Engineer: The target is 7,8-dihydroneopterin aldolase from Halanaerobium: MKNSIALNEMIFYAYHGVRECEKEQGQRFILNFKAEVDFEAAAVNDDLNKTVSYSEVYKVIRKIVEGNKYDLLESLAYKIICDLFTEFSLLDEIEIEVKKPMVPIPGILSSASVKMSRRRTEVEQNA

The starting design is an 84-residue minibinder: MTREEAERILANQYKHMMEDVEYKVEIMGMDYQKAFDEVLEGYIKMFEGEEWFDEVLEEVGEKAEGVPKSVLRRLLRARRRRRQ

Predicted complex (target, then binder):
Amino acid sequence: MKNSIALNEMIFYAYHGVRECEKEQGQRFILNFKAEVDFEAAAVNDDLNKTVSYSEVYKVIRKIVEGNKYDLLESLAYKIICDLFTEFSLLDEIEIEVKKPMVPIPGILSSASVKMSRRRTEVEQNA
Amino acid sequence: MTREEAERILANQYKHMMEDVEYKVEIMGMDYQKAFDEVLEGYIKMFEGEEWFDEVLEEVGEKAEGVPKSVLRRLLRARRRRRQ
Repeated sequence: MKNSIALNEMIFYAYHGVRECEKEQGQRFILNFKAEVDFEAAAVNDDLNKTVSYSEVYKVIRKIVEGNKYDLLESLAYKIICDLFTEFSLLDEIEIEVKKPMVPIPGILSSASVKMSRRRTEVEQNA
Repeated sequence: MTREEAERILANQYKHMMEDVEYKVEIMGMDYQKAFDEVLEGYIKMFEGEEWFDEVLEEVGEKAEGVPKSVLRRLLRARRRRRQ
């Protein structure tokens, strides 16, 4: 990914998970977004209309995370990628990481995570 | 597992629990006691029936570094009810 924009460590409270208690009580999810953007024209000409707004990306991600209840974090990540490609024509490749700090295993760790990366062409071929 | 391992595992889970409580209070504007009770109940339900969690509670008993006694008592009480 050559030229990119990123939103790091976005924290949301949501109700994803296969267990009923996860769906009822919820938990924090921590998301990392990174995307390839050809913003050379924006950079050269100081032109806001030739790049992607961090705040608009955040709003789309928040709406998906807080407005859905997926069993699988893979499904959540996939939905985010698909919707971001639809909403932002300048994105060529998107990487989403979804981290959950509450991991029901006998261990000491900060989180478990799912990371998904797709090029726009990969998503359009499967649609 | 050793007592020290059990204490570290439990303290790690308690830390994540309290981060959820803090988020509910500070960001979502929830009453502290309500947030605490909801999150703790969710953690109890998440771990009930897990053999490793029962083992952790047996090893630490009534005192675990990094976990308030009141929380530990609620975890132990929940386990006793399940075993009855």

Where do they meet?

Analyst: Binder helix 1 lies against the target's strand residues Ile11, Phe12, Tyr13 and Arg28, and against a largely hydrophobic target loop, Pro101 to Ser110. Helices 2 and 3 also meet that loop, and helix 2 reaches target Arg19, Cys21 and Glu22. All structures and binding effects here come from a prediction model, not from laboratory measurement.

Engineer: With that design as the parent sequence, what about lysine 24 to tyrosine in helix 1, plus glutamate 50 to arginine in a loop?

Analyst: That is a large predicted loss. In the parent, binder Lys24 rests against target Tyr13, and binder Glu50 forms a salt bridge with target Arg19. The mutant cannot be placed reliably. Repulsion between the arginines is plausible, but either substitution could be responsible.

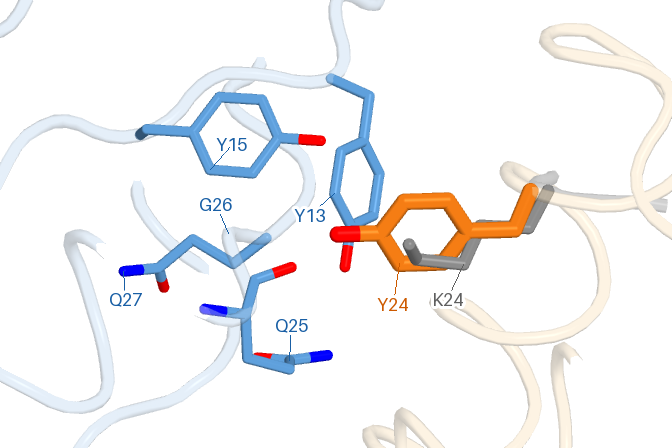
Lysine 24 to tyrosine is overlaid on the parent's pose, with the old side chain gray, the new one orange, and target residues including Tyr13 and Gln25 blue. The close-ups each come from a single predicted structure, whose polar contacts are dashed; only those that persist from model to model count as bonds in the text.

Engineer: And glycine 42 to glutamate, in helix 2?

Analyst: It scores below the parent. Glycine only grazes target Cys21 and Gln25, whereas glutamate lies against Gln25 and Met102. Elsewhere, binder Lys24 gains a hydrogen bond to target Tyr13, while binder Tyr23 loses target Phe12. A larger, charged group may fit poorly beside the methionine.

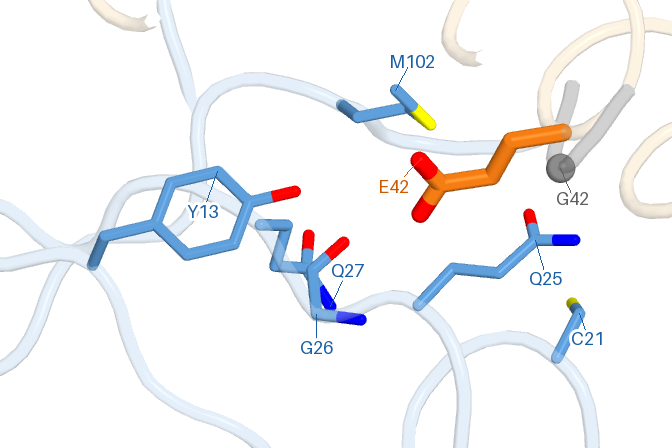
Glycine 42 to glutamate is shown with target Cys21, Gln25 and Met102.

Engineer: What does tyrosine 23 to glutamine do in helix 1?

Analyst: It is expected to hurt. Tyrosine spreads over target Ile11, Phe12, Tyr13 and Arg28, and hydrogen bonds to the Ile11 backbone. Glutamine loses that bond and the Phe12 contact, suggesting that a broad ring suits this surface better.

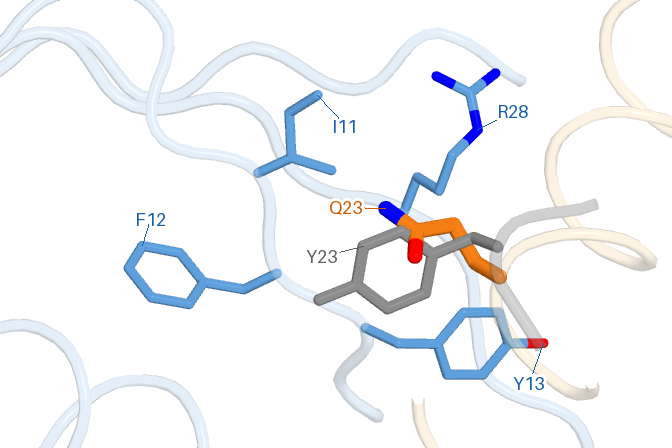
Tyrosine 23 to glutamine appears beside target Ile11, Phe12, Tyr13 and Arg28.

Engineer: How about tyrosine 43 to leucine, in helix 2?

Analyst: It is predicted to be tolerated, without improving on the parent. Both side chains contact target Met102, so hydrophobic bulk may be enough. Binder His16 picks up Met102 as well, while binder Met46 loses some contact with target Arg19 and Glu22. Tyrosine stays.

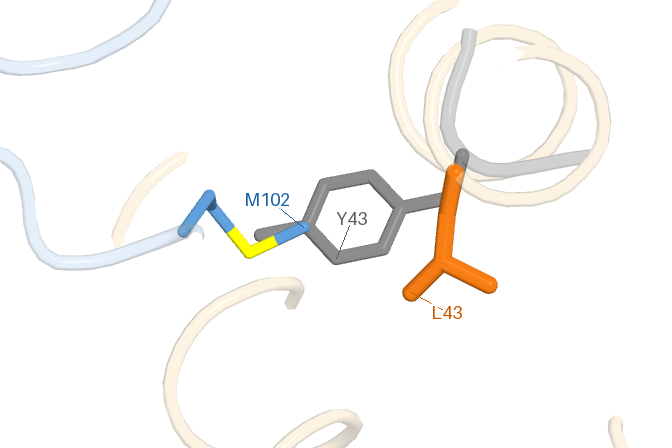
Tyrosine 43 to leucine is drawn with target Met102.

Engineer: And methionine 46 to valine, on the same helix?

Analyst: The mutant scores about level, so it is not kept. Valine retains methionine's backbone hydrogen bond to target Arg19 and its contacts with Met102 and Pro104, but no longer lies against Arg19, Cys21 or Glu22. The hydrophobic loop contacts may be the more useful part.

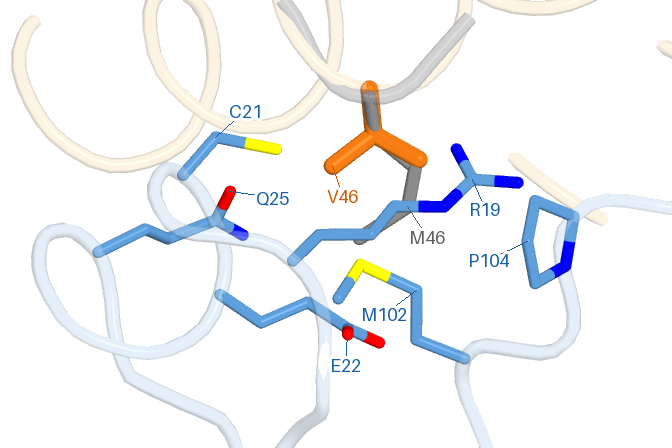
Methionine 46 to valine appears among target Arg19, Cys21, Glu22, Met102 and Pro104.

Engineer: What about glutamate 19 to tryptophan in helix 1, with tryptophan 52 to methionine in helix 3?

Analyst: The pair is predicted to be severely damaging. In the parent, binder Glu19 makes a salt bridge with target Arg28, and binder Trp52 covers target Pro104, Ile105 and Pro106. No dependable arrangement emerges for the mutant. Aromatic rings often stack well on prolines, so removing one may be costly, but the new bulk at 19 could also be to blame.

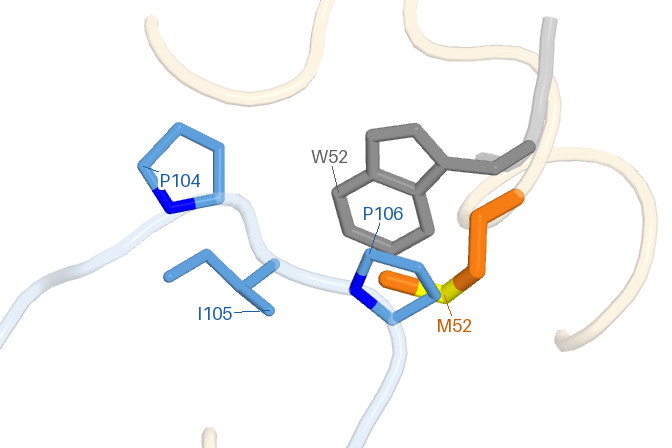
Tryptophan 52 to methionine is shown with target Pro104, Ile105 and Pro106.

Engineer: What happens with lysine 24 to serine?

Analyst: It scores far below the parent. Lysine lies against target Tyr13, whereas with serine the binder's placement becomes uncertain. Tyrosine at 24 was also part of a large loss, so the target ring may favor lysine's long chain and positive charge.

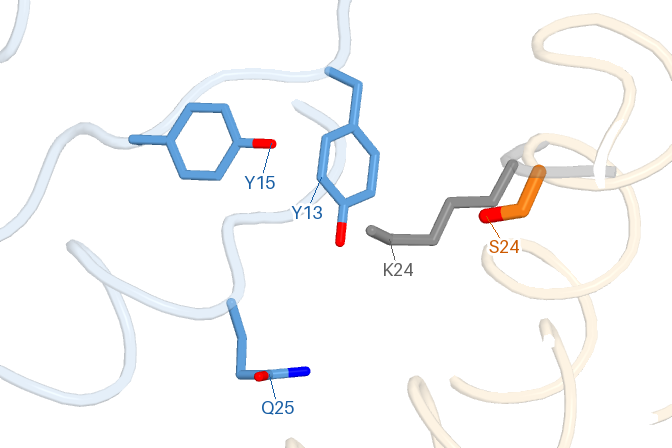
Lysine 24 to serine is drawn near target Tyr13, Tyr15 and Gln25.

Engineer: And valine 39 to alanine, in helix 2?

Analyst: The prediction is essentially unchanged. Valine only brushes target Gln25, and alanine has no consistent target contact, so the position seems peripheral. The parent sequence stands.

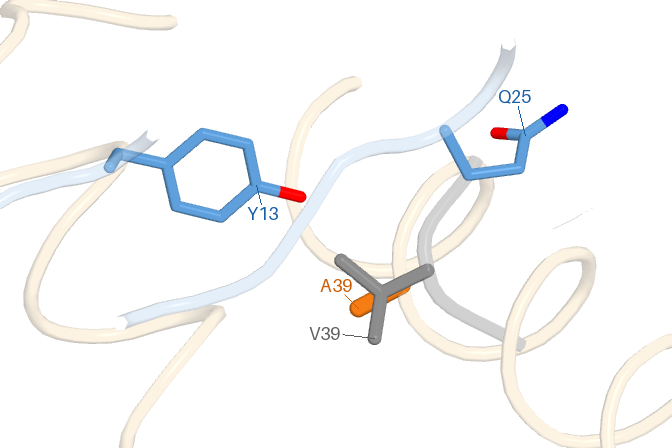
Valine 39 to alanine appears with target Tyr13 and Gln25.

Engineer: How does tyrosine 23 to glutamate fare?

Analyst: It is inferior by the score. Like glutamine, glutamate still reaches target Ile11, Tyr13 and Arg28 but gives up Phe12 and the bond to the Ile11 backbone. A negative charge near Arg28 apparently cannot make up for the ring.

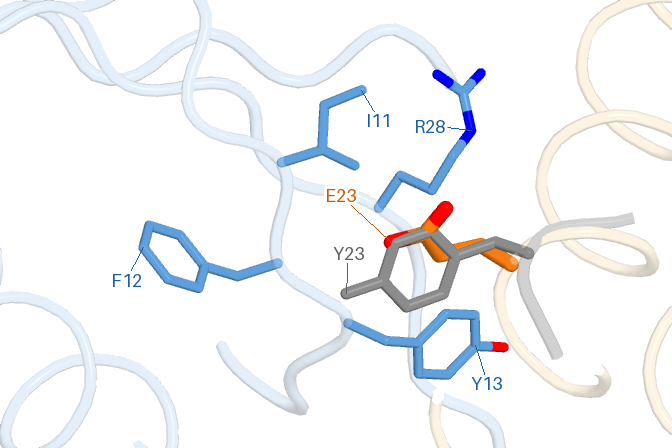
Tyrosine 23 to glutamate is shown beside target Ile11, Phe12, Tyr13 and Arg28.

Engineer: What about glutamine 13 to lysine, in helix 1?

Analyst: That is a predicted gain, and the mutant becomes the parent sequence. Glutamine hydrogen bonds to the backbone of target Val103. Lysine keeps that bond, adds others to the Ile105 and Gly107 backbones, and lies along Met102, which binder Phe47 now also touches. Its ammonium group can donate hydrogen bonds in several directions, which probably suits the carbonyl oxygens of this loop.

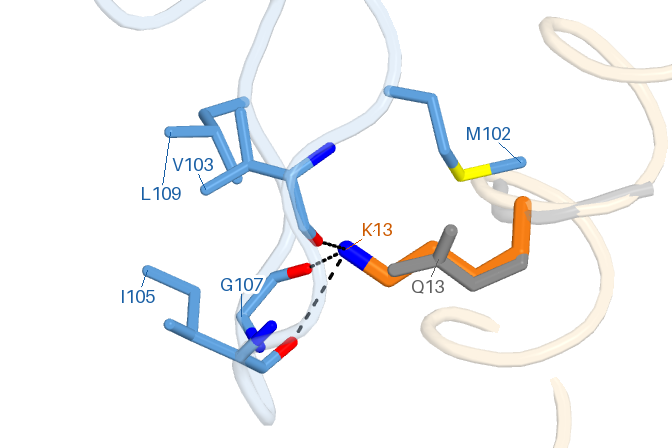
Glutamine 13 to lysine is drawn with target Met102, Val103, Ile105 and Gly107.

Engineer: And aspartate 20 to leucine, also in helix 1?

Analyst: It scores below the new parent. Aspartate touches target Tyr13 and engages Arg28 through both a salt bridge and a hydrogen bond to its backbone. Leucine keeps only Tyr13. Binder Tyr23 also loses its bond to target Ile11, though binder Lys24 gains one to Tyr13. Giving up the charged pairing is a likely cost.

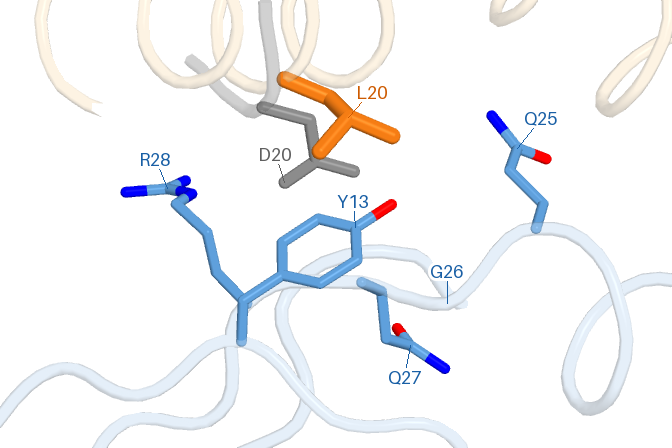
Aspartate 20 to leucine appears with target Tyr13, Gln27 and Arg28.

Engineer: What does methionine 17 to arginine do on that helix?

Analyst: It is expected to hurt. Methionine has only marginal contact with target Met102, and arginine settles more fully against it, so the contacts alone do not explain the loss. Placing a charge by that hydrophobic side chain may be unfavorable.

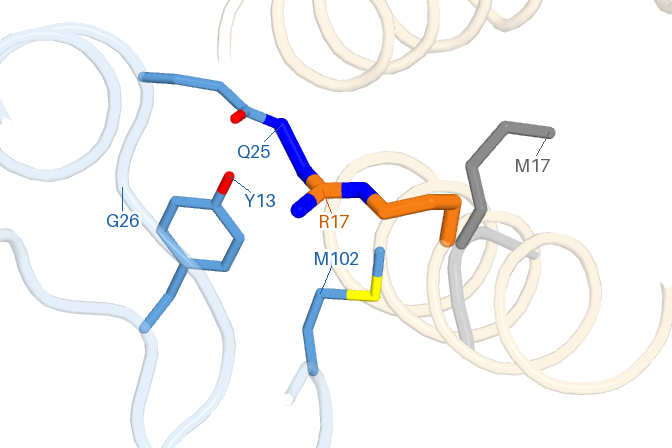
Methionine 17 to arginine is shown near target Tyr13, Gln25 and Met102.

Engineer: How about methionine 46 to tyrosine?

Analyst: It is predicted to be advantageous, and it carries forward. In this parent, methionine contacts target Cys21, Met102 and Pro104, with its backbone bonded to Arg19. Tyrosine preserves all that, leans on Arg19 and Glu22, and hydrogen bonds to Lys100 and the Met102 backbone. A ring with a hydroxyl tip may suit this mix of hydrophobic and polar groups.

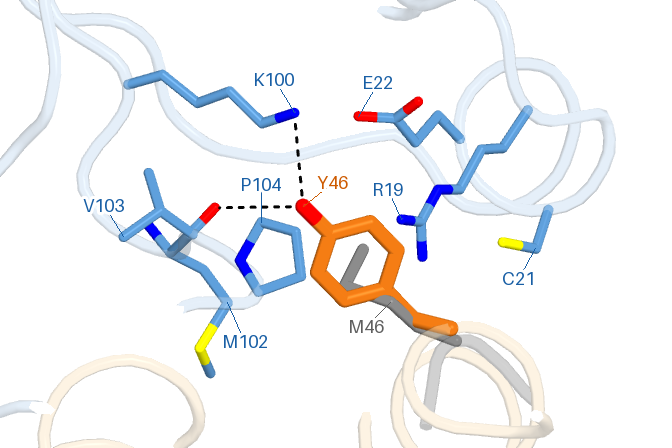
Methionine 46 to tyrosine is drawn among target Arg19, Glu22, Lys100, Met102 and Pro104.

Engineer: What about glutamate 19 to glycine, together with glutamate 50 to tyrosine?

Analyst: The mutant is superior by the score, and both substitutions enter the parent sequence. The glutamates' salt bridges, from 19 to target Arg28 and from 50 to target Arg19, disappear. Instead, the backbones of binder Gly19 and His16 hydrogen bond to Arg28. Binder Tyr50 lies along Arg19, hydrogen bonds to it, and keeps glutamate's contact with target Pro104. Meanwhile, binder Tyr46 stops leaning on Arg19 and loses its bond to target Met102.

Glycine may let Arg28 approach the helix, and tyrosine may offer Arg19 more surface, but neither can be credited separately.

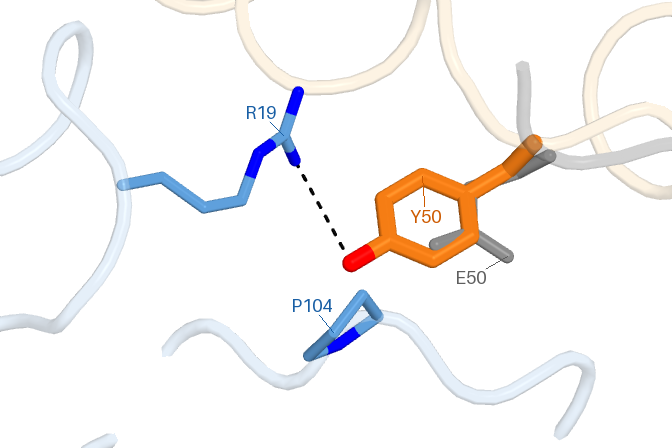
Glutamate 50 to tyrosine appears beside target Arg19 and Pro104.

Engineer: And aspartate 20 to glutamine?

Analyst: That brings a large predicted loss. Glutamine keeps the bond to the backbone of target Arg28 and touches Gln27 and Arg28, but the salt bridge and Tyr13 contact go. Binder His16 also loses its bond to Arg28, and binder Lys13 its contact with target Met102. Alongside the leucine result, this suggests that the short, negatively charged side chain matters.

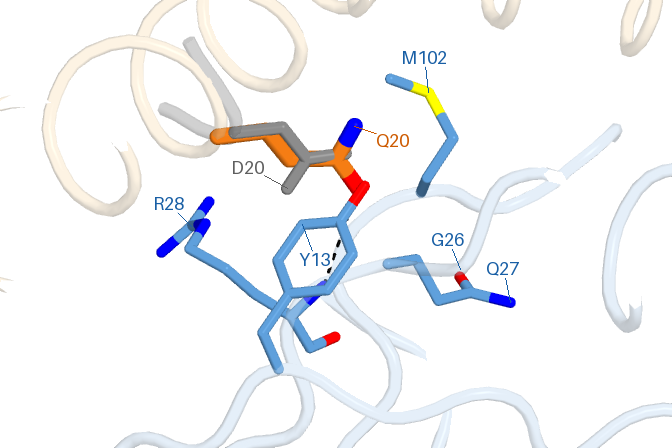
Aspartate 20 to glutamine is shown with target Tyr13, Gln27 and Arg28.

Engineer: How does tyrosine 43 to leucine fare in this parent?

Analyst: Again it scores about the same and is not adopted. Leucine maintains the contact with target Met102, and binder Tyr46 regains its bond to that residue's backbone. The ring at 43 looks dispensable in both backgrounds.

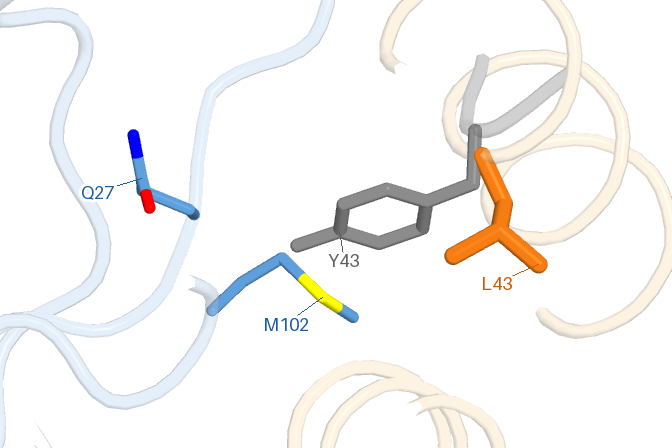
Tyrosine 43 to leucine is drawn near target Gln27 and Met102.

Engineer: And tyrosine 46 to leucine?

Analyst: It is predicted to be neutral, so tyrosine stays. Leucine keeps target Cys21 and Pro104 and rests against Arg19, but loses Glu22 and the hydrogen bonds to Arg19 and Lys100. Elsewhere, binder Asp20 gains contact with target Gln27, and binder Trp52 bonds to the Pro104 backbone. These may compensate, but tyrosine's polar contacts do not appear essential here, despite its earlier gain.

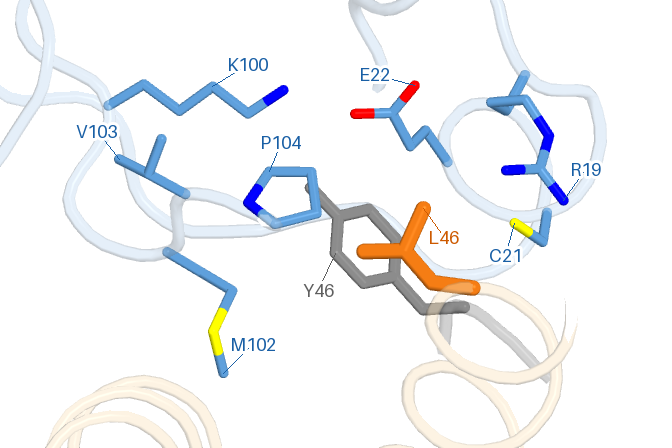
Tyrosine 46 to leucine appears among target Arg19, Cys21, Glu22, Lys100 and Pro104.

Engineer: Which design is best overall?

Analyst: The one combining glutamine 13 to lysine, glutamate 19 to glycine, methionine 46 to tyrosine and glutamate 50 to tyrosine. It scores far above the start, with a confidently predicted interface: MTREEAERILANKYKHMMGDVEYKVEIMGMDYQKAFDEVLEGYIKYFEGYEWFDEVLEEVGEKAEGVPKSVLRRLLRARRRRRQ

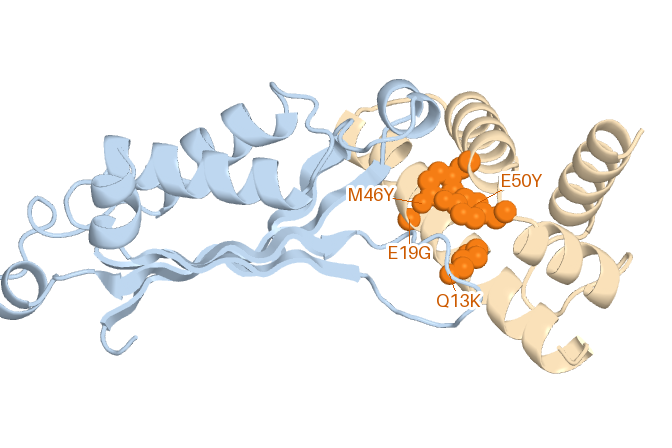
The final complex shows the target in pale blue and the binder in pale orange, with side chains that differ from the start as orange spheres.

Engineer: So what does this target want from a binder?

Analyst: Along the target's strands, the predictions favor aspartate at binder position 20 to pair with Arg28, tyrosine at 23 to cover Ile11 through Tyr13, and lysine at 24 against Tyr13. At the target loop, they favor lysine at 13 to bond with the backbone. Binder His16, Phe47 and Trp52 add ring contacts with that loop, though none is examined alone.

Positions 43 and 46 accept more than one side chain with hydrophobic surface. Tyrosine scores above methionine at 46, and leucine matches tyrosine at either position in the final background. Glycine at 19 and tyrosine at 50 are favored as a pair, so not every salt bridge needs preserving.

The predictions argue against neutralizing Asp20, shortening Lys24 to serine, trading the Tyr23 ring for a flexible polar chain, or placing glutamate at 42 or arginine at 17 beside target Met102.